Designing an antibody against a bacterial ferredoxin

A loop histidine, set among prolines and acidic side chains, marks the site considered here. It belongs to the ferredoxin subunit of the bacterial bifunctional 3-phenylpropionate/cinnamic acid dioxygenase, and the binder is an antibody Fv. The structures and every shift in binding described here are computational predictions, and none has been checked by experiment.

Target sequence: MGKIKVLNIDDLDNNQSKVINVEDKEIAVFNVDGEFFAIDDKCSHADESLSEGEVYDCKVECPAHGAEFDLKTGEALTPPASKGVTCYKTTTDENSIYIEVEKDA

Starting design: VH: QVQLVQSGAEVKKPGASVKVSCKASGYTYTYAIMHWVRQAPGQGLEWMGYIRMWSDYASYHQNFKDRVTMTRDTSISTAYMELSRLRSDDTAVYYCARVDVYEGGQPTKLIWGQGTTVTVSS VL: DIVMSQSPSSLSASVGDRVTITCKSSQSLYDSYYGVNQLAWYQQKPGKSPKLLIYWGTSLESGVPDRFSGSGSGTDFTLTISSLQPEDFATYYCQQNKVKPTFGQGTKLEIK

Computed backbone of the complex, before any changes:
Amino acid sequence: MGKIKVLNIDDLDNNQSKVINVEDKEIAVFNVDGEFFAIDDKCSHADESLSEGEVYDCKVECPAHGAEFDLKTGEALTPPASKGVTCYKTTTDENSIYIEVEKDA
Amino acid sequence: QVQLVQSGAEVKKPGASVKVSCKASGYTYTYAIMHWVRQAPGQGLEWMGYIRMWSDYASYHQNFKDRVTMTRDTSISTAYMELSRLRSDDTAVYYCARVDVYEGGQPTKLIWGQGTTVTVSS
Amino acid sequence: DIVMSQSPSSLSASVGDRVTITCKSSQSLYDSYYGVNQLAWYQQKPGKSPKLLIYWGTSLESGVPDRFSGSGSGTDFTLTISSLQPEDFATYYCQQNKVKPTFGQGTKLEIK
Repeated sequence: MGKIKVLNIDDLDNNQSKVINVEDKEIAVFNVDGEFFAIDDKCSHADESLSEGEVYDCKVECPAHGAEFDLKTGEALTPPASKGVTCYKTTTDENSIYIEVEKDA
Repeated sequence: QVQLVQSGAEVKKPGASVKVSCKASGYTYTYAIMHWVRQAPGQGLEWMGYIRMWSDYASYHQNFKDRVTMTRDTSISTAYMELSRLRSDDTAVYYCARVDVYEGGQPTKLIWGQGTTVTVSS
Repeated sequence: DIVMSQSPSSLSASVGDRVTITCKSSQSLYDSYYGVNQLAWYQQKPGKSPKLLIYWGTSLESGVPDRFSGSGSGTDFTLTISSLQPEDFATYYCQQNKVKPTFGQGTKLEIK
């Protein structure tokens, strides 16, 4: 597991999200009341970006058709999604947000 | 087949509020989205927003977000749309339209209520 | 919002005519997960709610006569009525359902 800096904390305000690219993966990073969550950006049931979805109760709604995903686990919580998305562990220091990505074997 | 029955016509003065109900009858599925769409006389269809019947979360079109509230009462399979600070150009037929959202399904077909005429005149 | 543009705004035709109505979206409506275009066509008569004719761009809704057909993909879609009947004079709307739905402005089809 490699720990990769993806953003400065000042780059991601409360209740905002950003897409970052790590090793050819597009990852959505969310700030939810000072806690940071990272999941794959591509919705598992539609060709849409989860970073553009509405966030509430630590869930994100895909912009298409109301599918909800748990920001803590990446689990699909409602139809029409049947599969979750990859969830990445996040950590922070004073200035930076990091994610943990499985290293290539 | 699910049928949607809306509340009756309303006549309101400018500045008032109106609350339209939409009751689903027949089979009801937990994961349903209720859209609200209005149509002014001689005009096209204008999407106002939706509410998810499994939660209190509603999403509103920018043009309505400061005046509209969408709620639901799942115990009676009913959705509500309330529009405040009415103006004469809010005169329209207000429709509810439902879609069921199935796991792995293709949620594209709307079932429409009969419409509720709201007239706003001074 | 995905903007939906219909053409023409109105047209006059006779019973038996072939009619086409077009709809253009500001973004592709193709949904790669389902392999379909998220576009529907509705018919609306005065005082009535919209009635679904075509879904997924090309699929005919149950109970709709086969003189109605949908074609196109991506951003460009067409509704065709192959031989107009008296009951087909109405207003027609396209609607996208890829994201939060939006409608075309409508096409009023009148008897000549």

That histidine is H65. Antibody residues are labelled heavy or light and numbered sequentially along each chain, while residues with no chain label belong to the target. Each trial is built on and compared with the reference, the best design so far.

1. Q: What follows from heavy R52K in CDR-H2 with heavy V101L in CDR-H3? A: Predicted affinity increases, and this variant becomes the reference. The lysine keeps the arginine's salt bridges to E61 and E68 and its hydrogen bond to Y56, and adds a bond to the G66 backbone. The leucine, like the valine, lies against P79 and P80, where its extra carbon may improve the fit. Either change could be responsible.

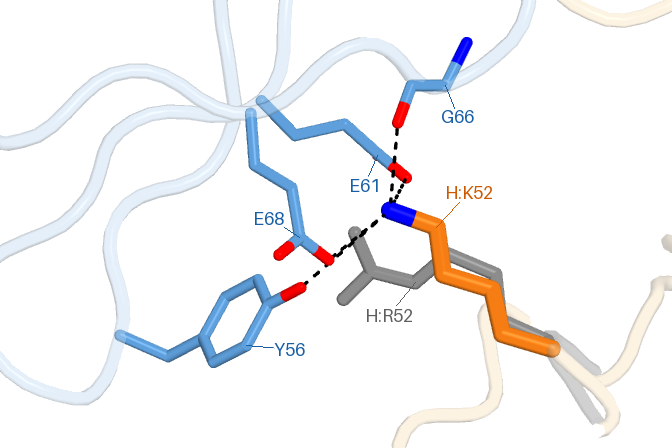
Heavy R52K, with the old side chain gray, the new one orange, and target Y56, E61, G66 and E68 blue. In every panel, a dashed line is a polar contact in that particular model; the description keeps to bonds found in a majority of the models.

2. Q: How do heavy E103L and Q106Y, both in CDR-H3, fare? A: The pair is predicted to be neutral, so the reference stands. Leucine meets S82 as the glutamate does, and tyrosine settles against H45 and H65, which the glutamine only grazes. More contact need not mean a better design.

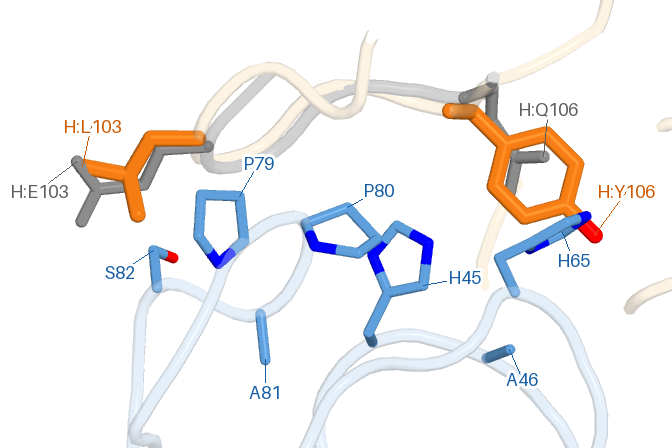
Heavy E103L and Q106Y near target H45, H65, P80 and S82.

3. Q: Suppose heavy Y31F in CDR-H1 and heavy Y102F in CDR-H3 each remove a hydroxyl? A: Predicted affinity stays about the same, and neither change is kept. Heavy F31 still covers T78 and P79, and heavy F102 remains at the fringe of P79 and P80. Neither hydroxyl appears to contribute much.

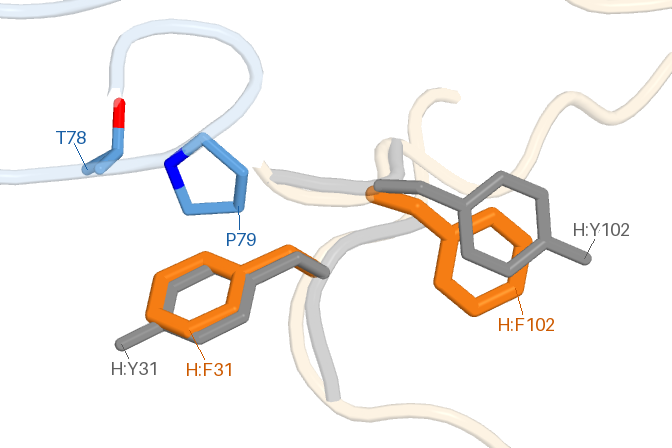
Heavy Y31F and Y102F beside target T78 and P79.

4. Q: What does heavy Y57H in CDR-H2 do alone? A: It is predicted to stabilize the complex and joins the reference. Histidine hydrogen-bonds to E54 and rests against Y56, just as tyrosine does, so the contacts do not explain the gain. A smaller ring able to carry some positive charge may suit this acidic patch.

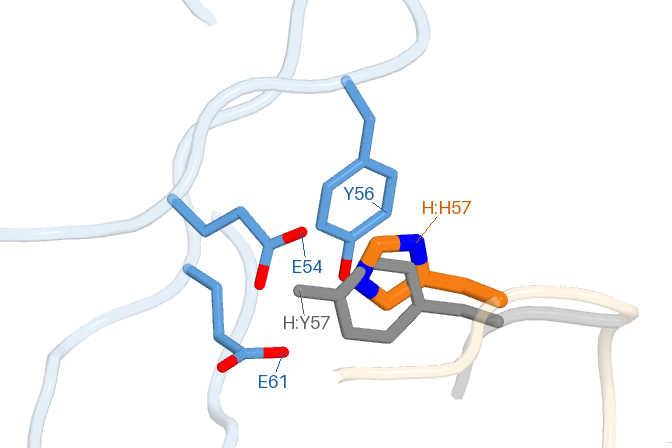
Heavy Y57H with target E54, Y56 and E61.

5. Q: What about light Y34L in CDR-L1 with light K100T in CDR-L3? A: The variant comes out level in the prediction and is set aside. Leucine preserves the contact with H45. Threonine gives up the lysine's salt bridges to E54 and E61, but new contacts may compensate: the heavy G105 backbone bonds to H45, and light D31 meets A46 and D47.

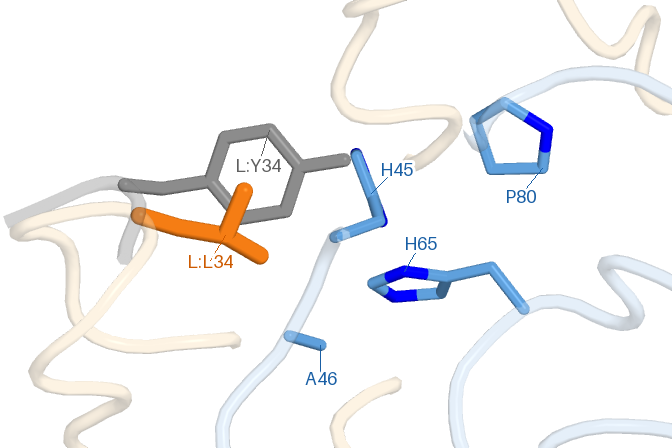
Light Y34L near target H45, A46, H65 and P80.

6. Q: Where do heavy H57R and L101Q lead? A: To a poorer predicted binder, so the reference holds. Arginine forms a salt bridge with E54, and glutamine bonds to the H65 backbone while staying against P79 and P80. However, light S32 and K98 lose their hydrogen bonds to D47. Those losses, or a polar amide against nonpolar proline rings, may outweigh the gains.

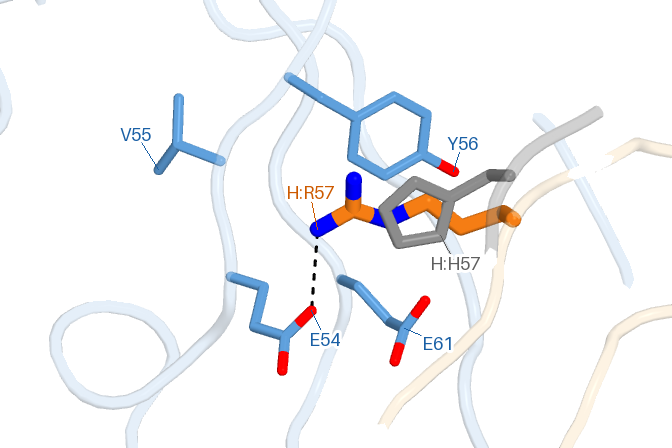
Heavy H57R beside target E54, V55, Y56 and E61.

7. Q: And heavy H57I together with light N97H in CDR-L3? A: Predicted affinity decreases, and both are dropped. Isoleucine still touches Y56, but its side chain cannot hydrogen-bond to E54. Light H97 keeps the backbone bond to H65 and loses the one made by the asparagine side chain. Either missing bond could matter.

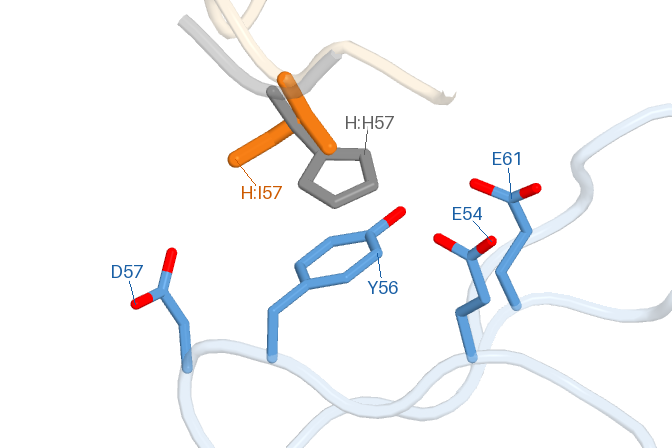
Heavy H57I among target E54, Y56, D57 and E61.

8. Q: What is the effect of heavy Y50F in CDR-H2 with heavy P107Q in CDR-H3? A: The pair is predicted to be deleterious and is not kept. Phenylalanine lacks the hydroxyl that bonds to E61, and glutamine retains the proline's contact with H65 but not with P80. The salt bridge from light K100 to E54 also goes. The hydroxyl may be useful here, though replacing proline could also loosen the loop.

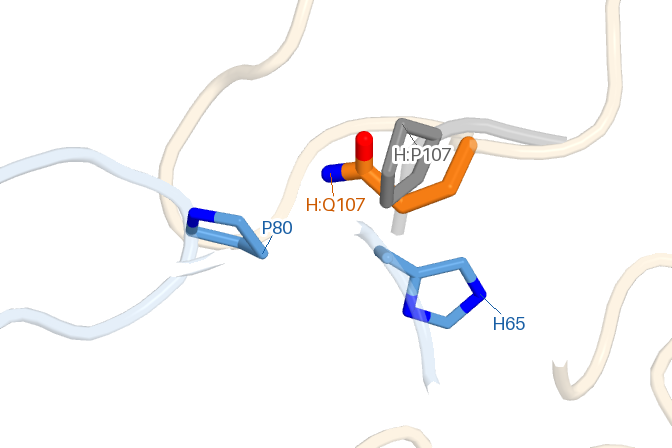
Heavy P107Q with target H65 and P80.

9. Q: How does heavy Q106P fare by itself? A: It is predicted to be neutral, leaving the reference as it is. Neither residue holds a lasting contact with the target. Some contacts elsewhere fade, including the bond from light S32 to D47, at no evident cost.

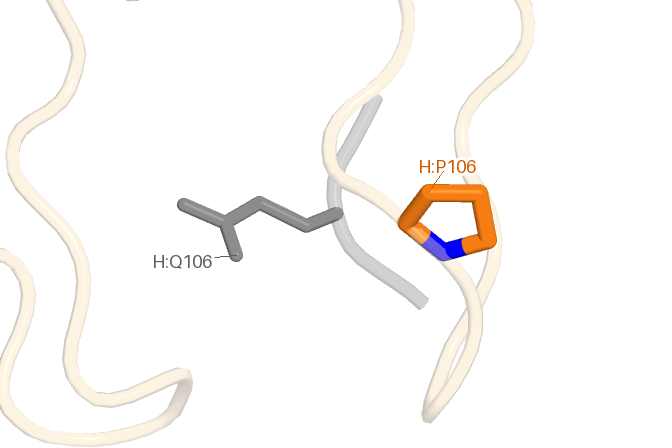
Heavy Q106P, with the old binder laid onto the new pose and no target residue near enough to draw.

10. Q: What if heavy G104D puts an aspartate into CDR-H3? A: Predicted affinity is essentially unchanged, and the glycine stays. Its backbone hydrogen bond to P80 is absent in the variant, and the aspartate finds no steady partner. That bond seems dispensable, although a new contact between heavy E103 and P79 may offset its loss.

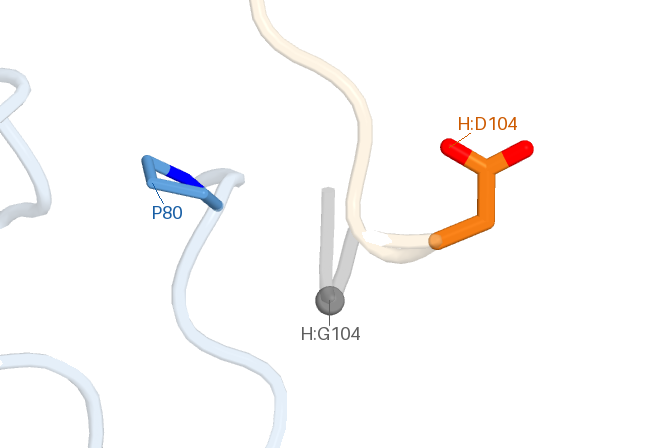
Heavy G104D near target P80.

11. Q: What comes of heavy Y31R with heavy S59F in CDR-H2? A: The variant falls behind in the prediction and is discarded. Arginine reaches P79 but loses the tyrosine's contact with T78. Phenylalanine leans on E54 where serine hydrogen-bonds to it, and light K100 loses its salt bridge there. Crowding a carboxylate with a nonpolar ring is plausibly costly, but the changes are not tested apart.

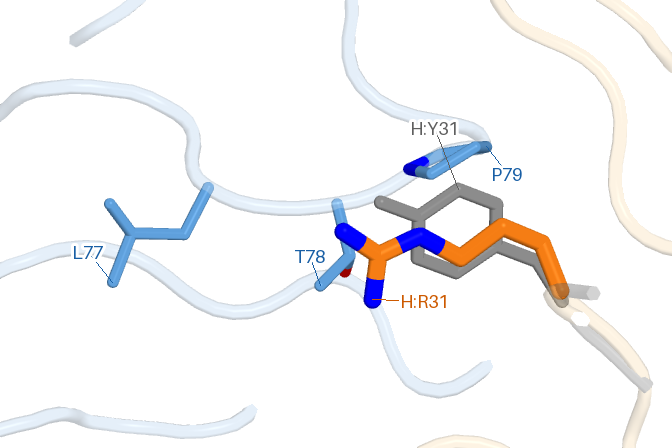
Heavy Y31R beside target L77, T78 and P79.

12. Q: How about heavy Y102G with light Q38Y in CDR-L1? A: They are predicted to destabilize the complex, and the reference remains. Heavy position 102 only brushes P79 and P80 either way, and light position 38 loses a faint contact with H65. Nearby, heavy E103 lets go of S82, and heavy G104 and P107 of P80, which suggests that CDR-H3 shifts, perhaps because glycine makes it more flexible.

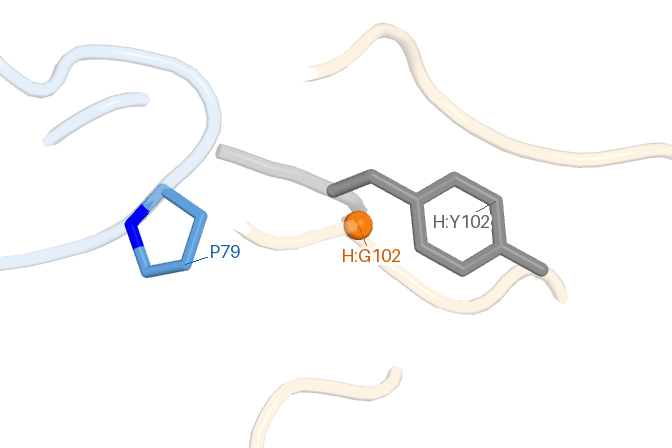
Heavy Y102G near target P79.

13. Q: What happens with heavy I33N in CDR-H1 and heavy K52E? A: Predicted affinity decreases sharply, and neither is kept. The variant cannot be placed reliably on the target, so its contacts are unknown. In the reference, the isoleucine only skims H65 and G66, whereas the lysine pairs with E61 and E68. Repulsion between those acids and the new glutamate is the likeliest cause, though the asparagine may contribute.

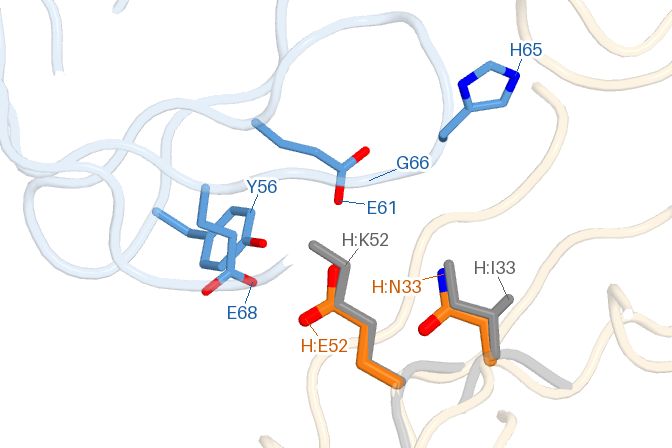
Heavy K52E and I33N, with the variant laid onto the earlier design's pose, near target Y56, E61, H65, G66 and E68.

14. Q: What do heavy G104I and light Y33W in CDR-L1 produce? A: A better predicted binder, which becomes the reference. Isoleucine forfeits the backbone bond to P80 and makes no stable contact. Tryptophan stays against H45 and A46 but leaves S44. Around it the light chain resettles: light Q38 replaces light N97 in bonding to H65, light D31 meets A46, and light K98 meets A64. The broader ring may seat this side better, though the trial cannot apportion credit.

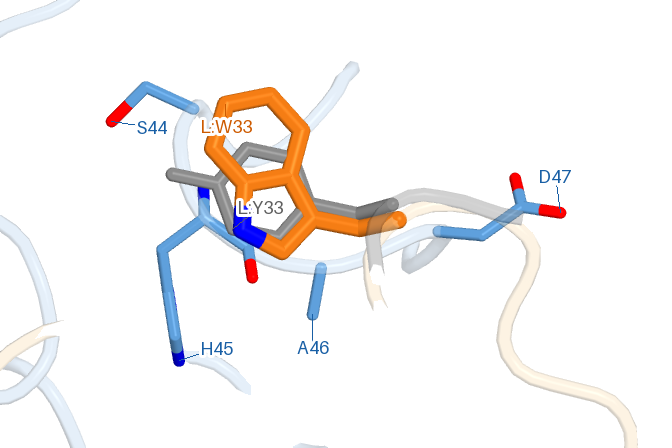
Light Y33W with target S44, H45, A46 and D47.

15. Q: Suppose heavy Y31V and L101S are made together? A: The variant comes out far behind in the prediction and is dropped. No trustworthy pose emerges. In the reference, the tyrosine and leucine together cover T78, P79 and P80, and a short valine and a small polar serine probably leave that surface exposed.

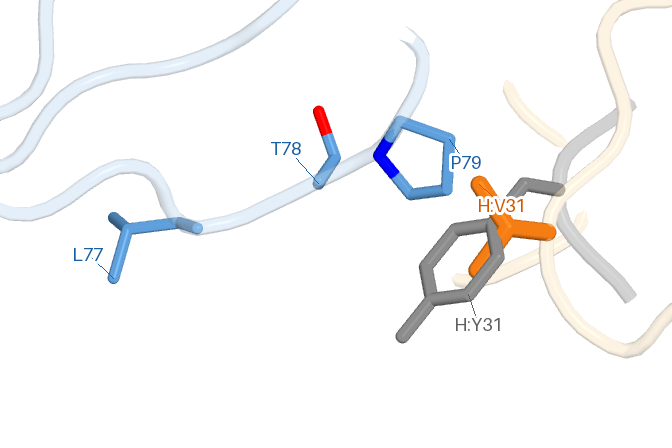
Heavy Y31V near target L77, T78 and P79.

16. Q: What results from heavy Q106P with light W33Y? A: The pair is predicted to be strongly deleterious, so the reference is retained. The proline only grazes H65. The tyrosine keeps H45 but loses A46, and light D31, K98 and V99 lose contact with A46, A64 and E61, respectively. Because heavy Q106P is neutral in trial 9, losing tryptophan is the likelier cause, although proline may behave differently with heavy I104 nearby.

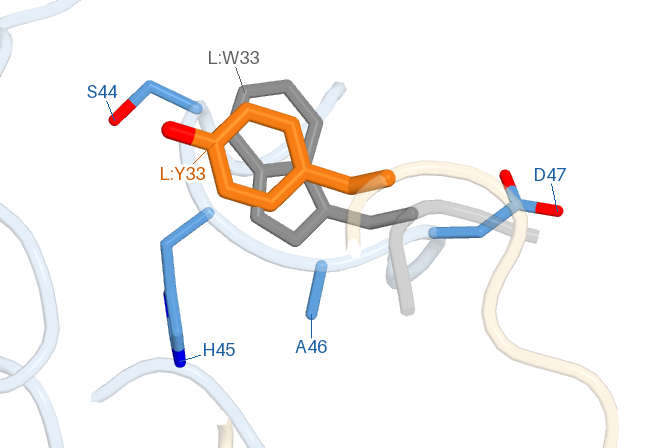
Light W33Y beside target S44, H45, A46 and D47.

The best design overall is that of trial 14, carrying heavy R52K, Y57H, V101L and G104I and light Y33W. It is a far better predicted binder than the start, and its interface is modelled with moderate confidence.

Final design: VH: QVQLVQSGAEVKKPGASVKVSCKASGYTYTYAIMHWVRQAPGQGLEWMGYIKMWSDHASYHQNFKDRVTMTRDTSISTAYMELSRLRSDDTAVYYCARVDLYEIGQPTKLIWGQGTTVTVSS VL: DIVMSQSPSSLSASVGDRVTITCKSSQSLYDSWYGVNQLAWYQQKPGKSPKLLIYWGTSLESGVPDRFSGSGSGTDFTLTISSLQPEDFATYYCQQNKVKPTFGQGTKLEIK

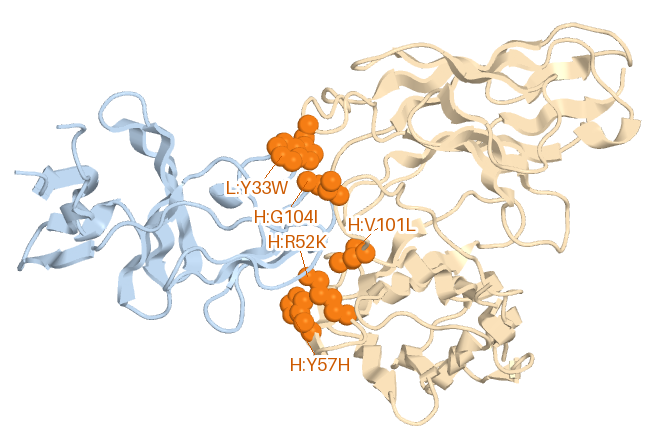
The whole final complex, with the target pale blue, the binder pale orange, and side chains that differ from the start as orange spheres.

What, then, does this target want? At its acidic patch, the predictions favor positive charges and hydrogen-bond donors: heavy K52 for E61 and E68, heavy Y50 for E61, and heavy H57 and S59 for E54. Light K98 and K100 pair with E48 and E54, though light K100 appears replaceable. Over T78, P79 and P80, they favor an aromatic ring at heavy position 31 and a sizeable aliphatic side chain at heavy position 101. Against H45 and A46 they favor light W33, while light Q38 bonds to H65 and light V99 bonds through its backbone to P63 and A64.

Heavy positions 103, 104 and 106 appear more tolerant. Judging from paired changes, the things to avoid are an acid at heavy position 52, nonpolar replacements for the donors facing E54 and E61, small or polar residues over the target's prolines, and changes that may loosen CDR-H3.